A lone tyrosine sits among the strands of the target, an HPr-rel-A system PqqD family peptide chaperone from Betaproteobacteria, with both hydrophobic and charged side chains around it.

Target sequence: MPIPPDLMPRRAADLEIRDVPEGFVVYDPARDRLHVLNGSATFVLECCDGATRVDELPALLAAAFRLDANPVAEVDACLERLMTEGLLVDAGASART

The binder is an 82-residue miniprotein that meets this site with its third and fourth helices, a loop and a terminal strand.

Starting sequence: MKEETREKLERLAEEYPDDPEAFVEAVKEAYEGGEIEVDSVAELGRFLFRLIDSGRLEGMDKDVLELLMELEKGMGKPIERI

Structure prediction before any mutation:
């Protein structure tokens, strides 16, 4: 299912995030899983603050990493992976209470 | 994680507070010798990173990550790379 271009994802609650030279190490207590994010996945996770649209991310990544073109397909795959693993969630999709 | 494993890891951290290579080798030897038992590399990593946060293994983040990457070969639930 395609990610809506105006979605504004944010980091899931309760992630234990550790900054290392190559990127992030993220522990997900809900799944007892450890993730190592590369530079682009780290950048995407950092940009997703609940107020940044998905369609802004390719240009932001291209600028940060000095790429010749906006990496739309790479960002889409990264977002799908981060959302599937539960590291990113839909902003405002939290419980009604 | 078993209490015995937690206690052993804490003792190793106290024994080698300023020697990351010695600490990493000691954990490897304890794991290979069956002295520590964990269900996953994630469980071990969470515990060791918490020791870093508490100040017992301060500054050893990279050394711990490298240890985990080496040990994941023999453990279930490998580290997920994104």
């Amino acid at each position: 299912m395609p990610i809506p271009p105006d979605l504004m994802p944010r980091r899931a609650a309760d992630l234990e995030i550790r900054d290392v030279p190559e990127g992030f190490v993220v522990y997900d207590p809900a799944r007892d899983r450890l993730h190592v994010l590369n530079g682009s996945a780290t950048f995407v996770l950092e940009c997703c603050d609940g107020a940044t649209r998905v369609d802004e991310l390719p240009a932001l990544l291209a600028a940060a990493f000095r790429l010749d073109a906006n990496p739309v397909a790479e960002v889409d795959a990264c977002l799908e992976r981060l959302m599937t693993e539960g590291l990113l969630v839909d902003a405002g999709a939290s419980a009604r209470t | 994680m078993k209490e015995e494993t937690r206690e052993k890891l804490e003792r190793l951290a106290e024994e080698y507070p300023d020697d990351p290579e010695a600490f990493v080798e000691a954990v490897k030897e304890a794991y290979e010798g069956g002295e520590i038992e964990v269900d996953s590399v994630a469980e071990l990593g969470r515990f060791l990173f918490r020791l870093i946060d508490s100040g017992r293994l301060e500054g050893m983040d990279k050394d711990v990550l490298e240890l985990l990457m080496e040990l994941e070969k023999g453990m279930g639930k490998p580290i997920e790379r994104i």

Every structure and verdict here comes from computation, and none from measurement. Each mutant is compared with the parent sequence, meaning the best design so far, and substitutions are always in the binder.

## Mutant 1

Problem: D53, in helix 3, forms a salt bridge with target R18. What does D53->E do?

Solution: The mutant is expected to be a weaker binder and is dropped. The model cannot place it reliably, but the extra methylene may misalign the charge pair in this parent sequence.

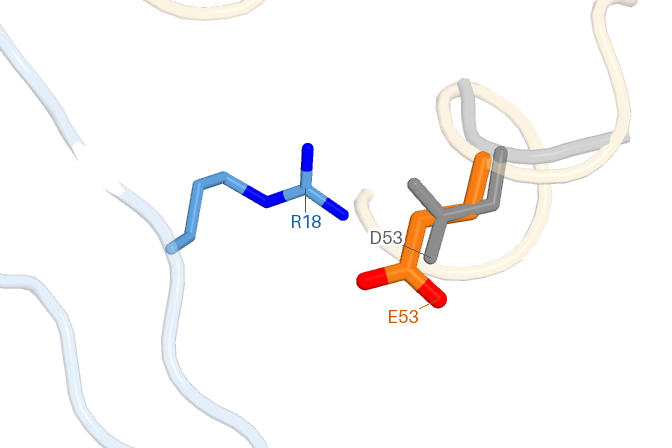
D53->E overlaid on the parent's pose beside target R18, with the old side chain gray, the new one orange and target residues blue. These views use one predicted model apiece and draw its polar contacts as dashes; the description keeps to bonds found in a majority of the models.

## Mutant 2

Problem: A42, in helix 3, rests against target Y27, D32, R33 and L34. How does A42->S fare?

Solution: By the model, binding is about as likely as before, so alanine stays. The pose is too uncertain to show what the hydroxyl does.

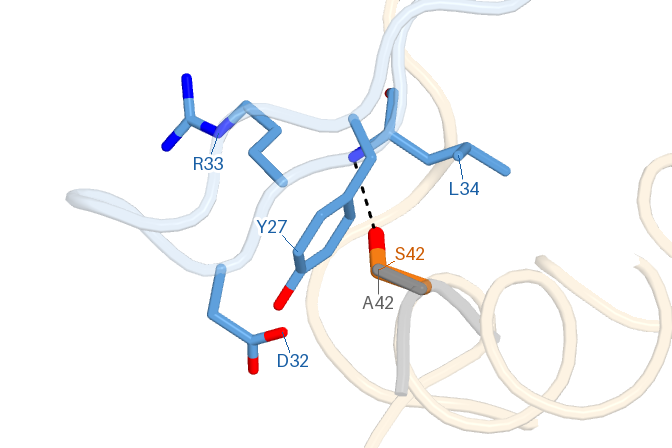
A42->S with target Y27, D32, R33 and L34.

## Mutant 3

Problem: F49, in helix 3, contacts target R18 and V25. E80, on the strand, forms salt bridges with target R33 and R81 but lies near target E85. What follows from F49->Y + E80->K?

Solution: A weaker binder is expected, and neither substitution is kept. With two changes and no dependable pose, the cause is unresolved.

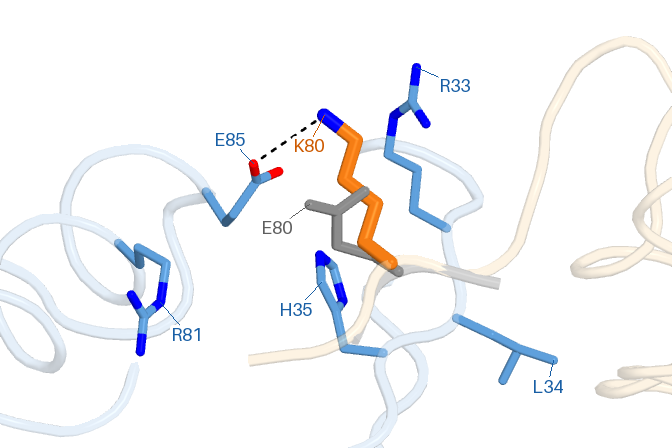
E80->K with target R33, H35, R81 and E85.

## Mutant 4

Problem: A42 still sits against target Y27, D32, R33 and L34. What happens with A42->G?

Solution: The mutant is more likely to bind, by the model, and becomes the parent sequence. G42 only grazes target Y27, D32 and L34. Glycine usually costs helix stability, so the gain suggests that space here is tight.

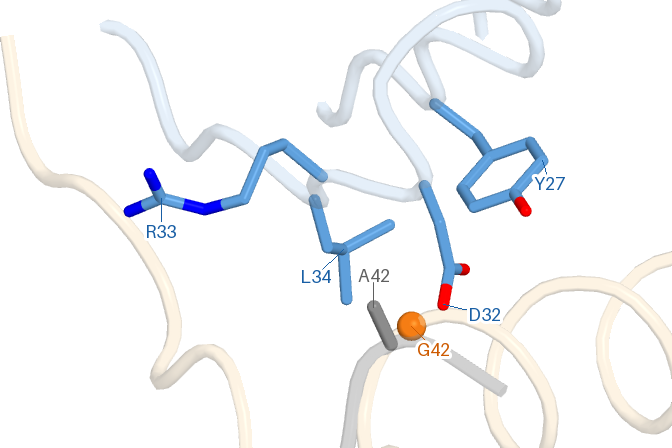
A42->G with target Y27, D32, R33 and L34.

## Mutant 5

Problem: E80 bridges to target R33 and R81, touches target H35 and E85, and shares backbone hydrogen bonds with target L34 and V36. What does E80->V do?

Solution: A far stronger binder is expected, and valine is carried forward. The salt bridges go, but V80 keeps the backbone bonds and lies against target R33, H35 and E85. Valine suits strands and removes the repulsion from E85, which together probably outweigh the lost bridges.

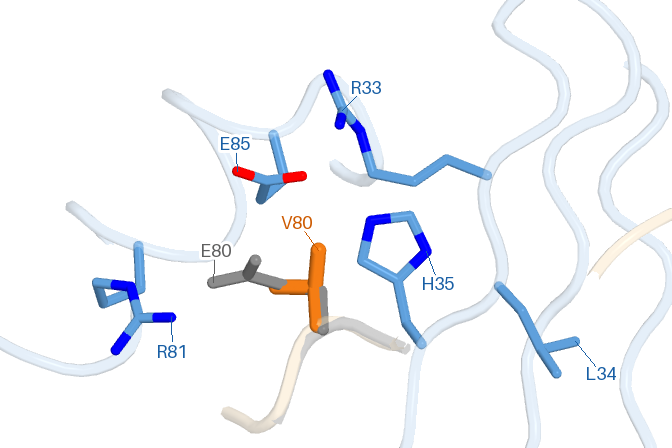
E80->V with target R33, H35, R81 and E85.

## Mutant 6

Problem: In helix 4, M69 brushes target V36, while M75 has no lasting target contact. How does M69->Q + M75->L fare?

Solution: The model makes this mutant more likely to bind, and both substitutions join the parent sequence. Neither new residue consistently touches the target, so contacts do not explain the gain.

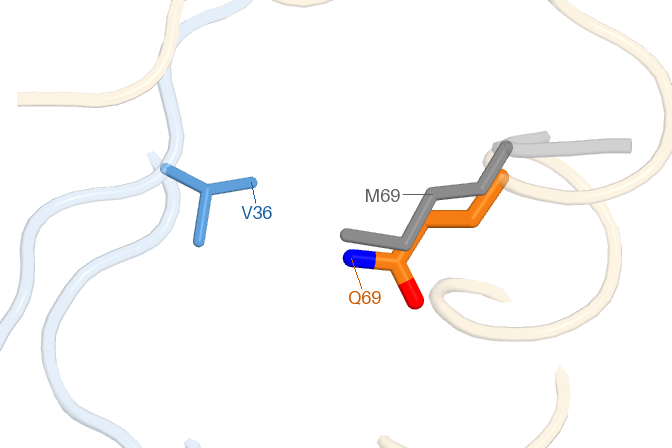
M69->Q with target V36.

## Mutant 7

Problem: Binder R81, on the strand, makes a backbone hydrogen bond with the target's own R81. What comes of R81->H?

Solution: The expected result is a weaker binder, so arginine stays. H81 keeps the bond and adds contact with target V36, which leaves the decline unexplained.

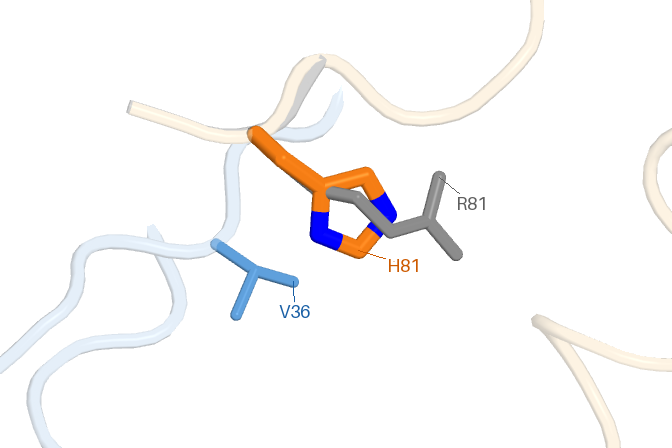
Binder R81->H with target V36.

## Mutant 8

Problem: V80 pairs its backbone with target L34 and V36 and touches target H35 and E85. What does V80->R do?

Solution: Binding becomes less likely, by the model, and valine remains. R80 keeps the pairing and gains a salt bridge with target E85, but approaches target R33. In this mixed patch, either charge seems to meet a neighbor that repels it.

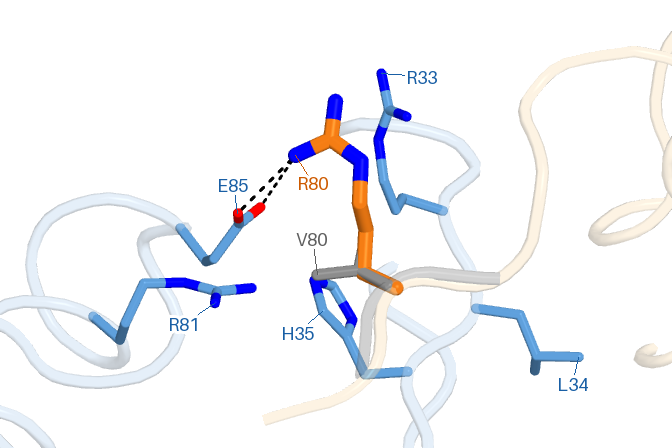
V80->R with target R33, H35, R81 and E85.

## Mutant 9

Problem: G42 lightly touches target Y27, D32 and L34, and V80 lies against target H35 and E85. What about G42->A + V80->R?

Solution: This pair is expected to give a weaker binder and is set aside. A42 presses on target Y27, R33 and L34, while R80 again meets both target E85 and R33. Earlier mutants favor glycine and valine separately, so both substitutions may contribute.

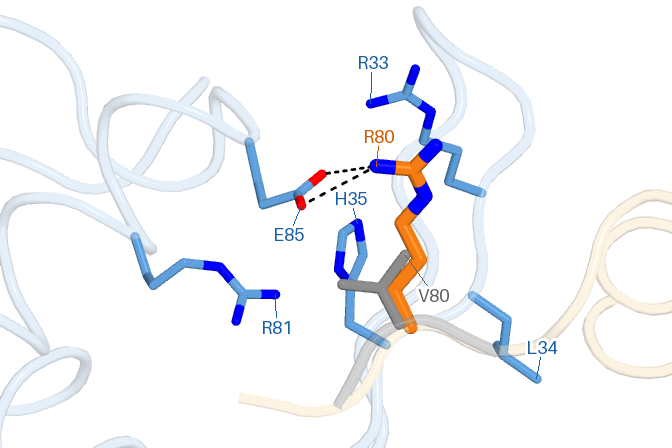
V80->R with target R33, L34, H35, R81 and E85.

## Mutant 10

Problem: Loop residue S40 hydrogen-bonds to target D32, and binder R81 has its backbone bond with target R81. How does S40->R + R81->S fare?

Solution: By the model, the mutant is far less likely to bind, and it is discarded. No reliable pose emerges. Arginine may be too bulky for serine's place, though neither substitution is tested alone.

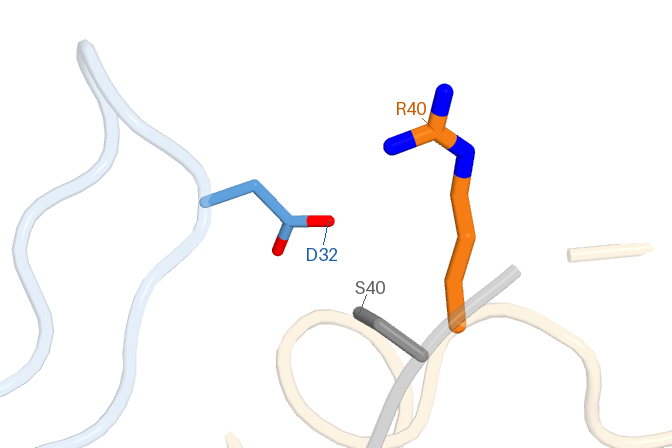
S40->R overlaid on the parent's pose, with target D32.

## Mutant 11

Problem: R46, in helix 3, lies against target Y27 and forms a salt bridge with target E16. What does R46->W do?

Solution: A much weaker binder is expected, so R46 is retained. W46 touches both target residues but cannot form the bridge, and binder I79 loses contact with target H35. Aromatic bulk apparently cannot replace the charge pair.

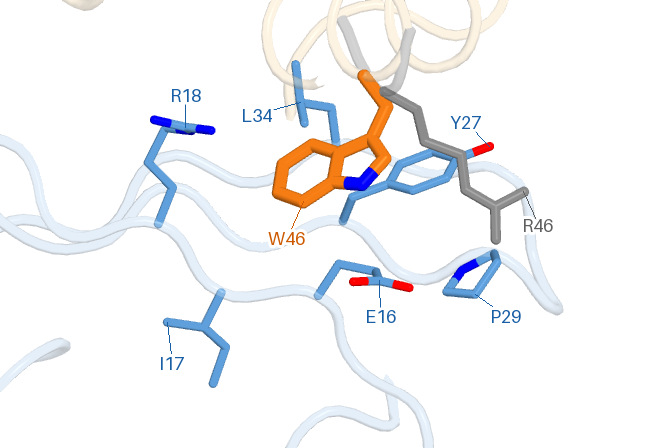
R46->W with target E16, R18, Y27 and L34.

## Mutant 12

Problem: Neither E72, in helix 4, nor G76, in the following loop, steadily touches the target. What follows from E72->D + G76->L?

Solution: The model finds binding far less likely, and the parent sequence stands. There is no trustworthy pose to explain why. The cause could be internal, since aspartate suits helices less than glutamate and leucine restricts a loop more than glycine.

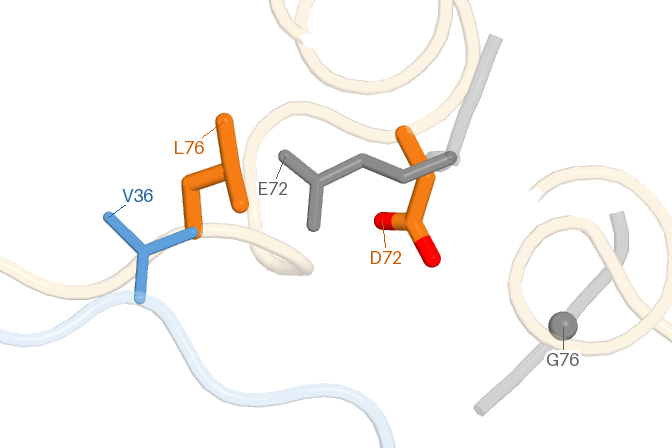
E72->D + G76->L overlaid on the parent's pose, with target V36.

## Mutant 13

Problem: R46 meets target E16 and Y27, while loop residue I79 rests on target L34, H35 and V36. What comes of R46->Y + I79->Y?

Solution: The mutant is expected to be a far weaker binder and is dropped. Its placement is uncertain. Losing the charge at 46 is a plausible cause, as with tryptophan, but Y79 may also fit poorly.

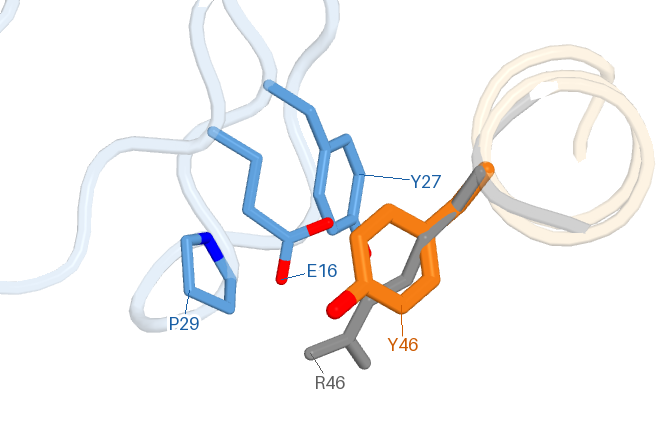
R46->Y overlaid on the parent's pose, with target E16, Y27 and P29.

## Mutant 14

Problem: R46 pairs with target E16, and L65, in helix 4, touches target V25. How does R46->F + L65->K fare?

Solution: Binding is much less likely, by the model, and neither substitution is kept. F46 spreads across target E16, I17, R18, V25 and Y27, K65 still touches V25, and new contacts appear elsewhere. The lost salt bridge, a charge placed against valine, or both may outweigh that packing.

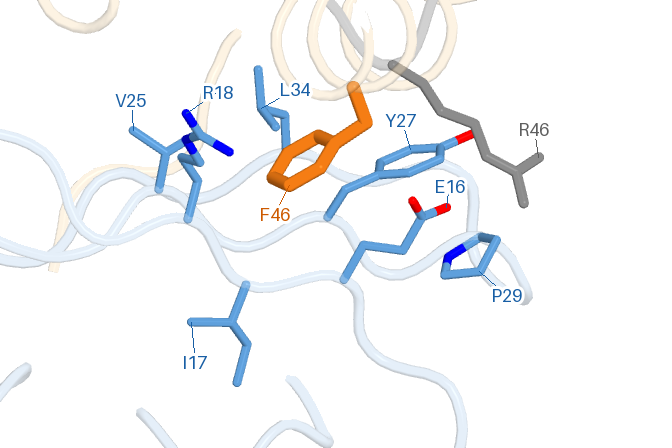
R46->F with target E16, I17, R18, V25 and Y27.

## Mutant 15

Problem: Loop residue G76 has no persistent target contact. What does G76->K do?

Solution: An about equally strong binder is expected, so glycine stays. K76 also makes no lasting contact. Glycine thus seems dispensable, which suggests that mutant 12 suffers from leucine in particular, from D72, or from their combination.

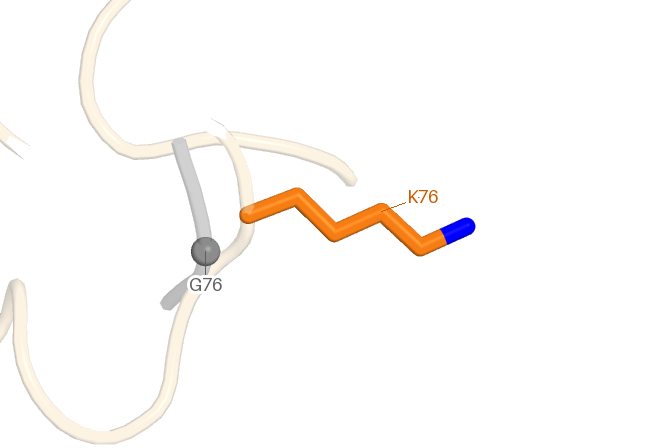
G76->K, with no target residue close enough to draw.

## Mutant 16

Problem: A22, in helix 2, has no steady target contact, while D61, in helix 4, forms a salt bridge with target R18. What about A22->E + D61->M?

Solution: The mutant is expected to be a stronger binder, and both substitutions are carried forward. M61 lies across target R18, V20 and V25, while E22 makes no lasting contact. Binder F49 loses its backbone bond to target R18, but F49, L65 and K77 gain contact with target L34, V36 and R33, respectively. Covering the valines plausibly helps, although methionine's effect is not isolated.

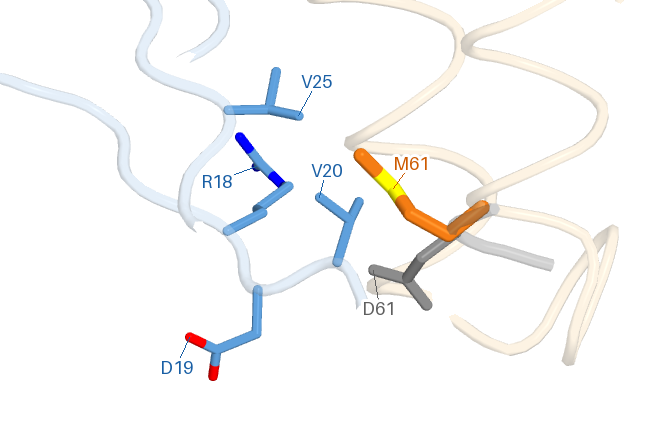
D61->M with target R18, D19, V20 and V25.

## Mutant 17

Problem: D53 still bridges to target R18. What does D53->E do in this parent sequence?

Solution: The modelled likelihood of binding is essentially unchanged, and aspartate stays. E53 preserves the bridge. The contrast with mutant 1 suggests that tolerance for the longer side chain depends on the rest of the design.

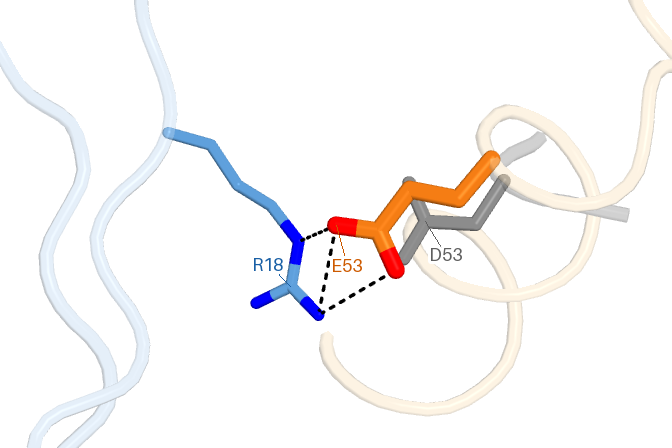
D53->E with target R18.

## Mutant 18

Problem: V80 still touches target H35 and E85 and pairs with the target strand. How does V80->R fare now?

Solution: A weaker binder is expected, so valine is kept. R80 bridges to target E85 but sits near target R33, and binder P78 loses its backbone hydrogen bond to R33. Repulsion again seems a likely cost.

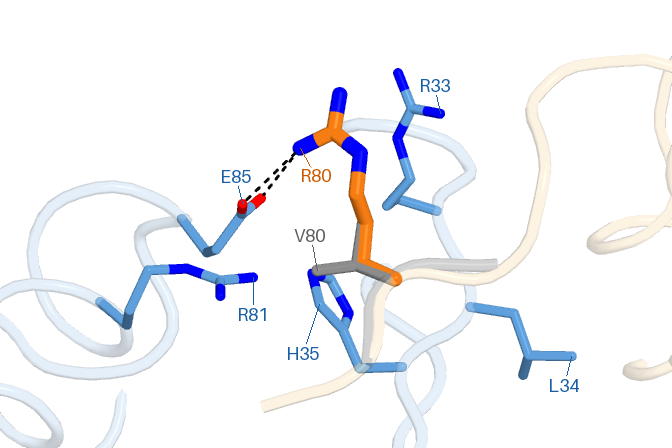
V80->R with target R33, H35, R81 and E85.

## What the predictions favor

The best design is mutant 16, which carries A22->E + A42->G + D61->M + M69->Q + M75->L + E80->V. It has a confidently predicted interface and is expected to be a far stronger binder than the start.

Final sequence: MKEETREKLERLAEEYPDDPEEFVEAVKEAYEGGEIEVDSVGELGRFLFRLIDSGRLEGMMKDVLELLQELEKGLGKPIVRI

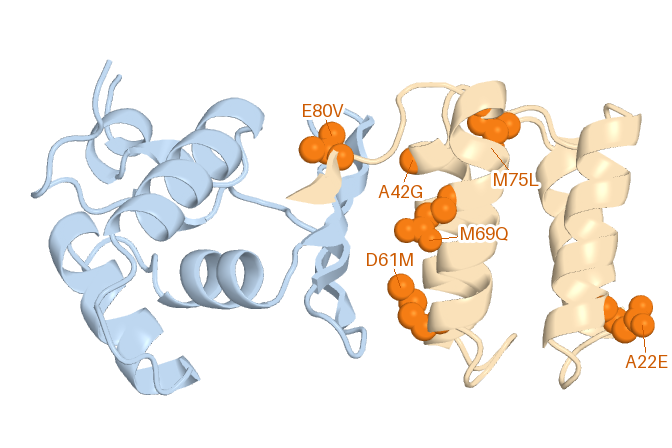
The final complex, with the target pale blue, the binder pale orange and side chains that differ from the start as orange spheres.

The predictions favor a binder strand whose backbone pairs with target L34, V36 and N38, with hydrophobic I79 and I82 flanking a valine at 80. In helix 3, they favor glycine at 42 and arginine at 46, which joins R50 opposite target E16, while an acidic residue at 53 faces target R18. Binder F49, M61 and L65 supply nonpolar side chains over target V20, V25, L34 and V36, and binder S40 and K77 supply polar partners for target D32. Of these preferences, those at 42, 46 and 80 have the clearest support from single substitutions.

The predictions disfavor a charge at binder position 80, an aromatic ring in place of R46, and histidine at 81. Added contact does not reliably help here, and a salt bridge appears to be a poor bargain when it brings like charges together.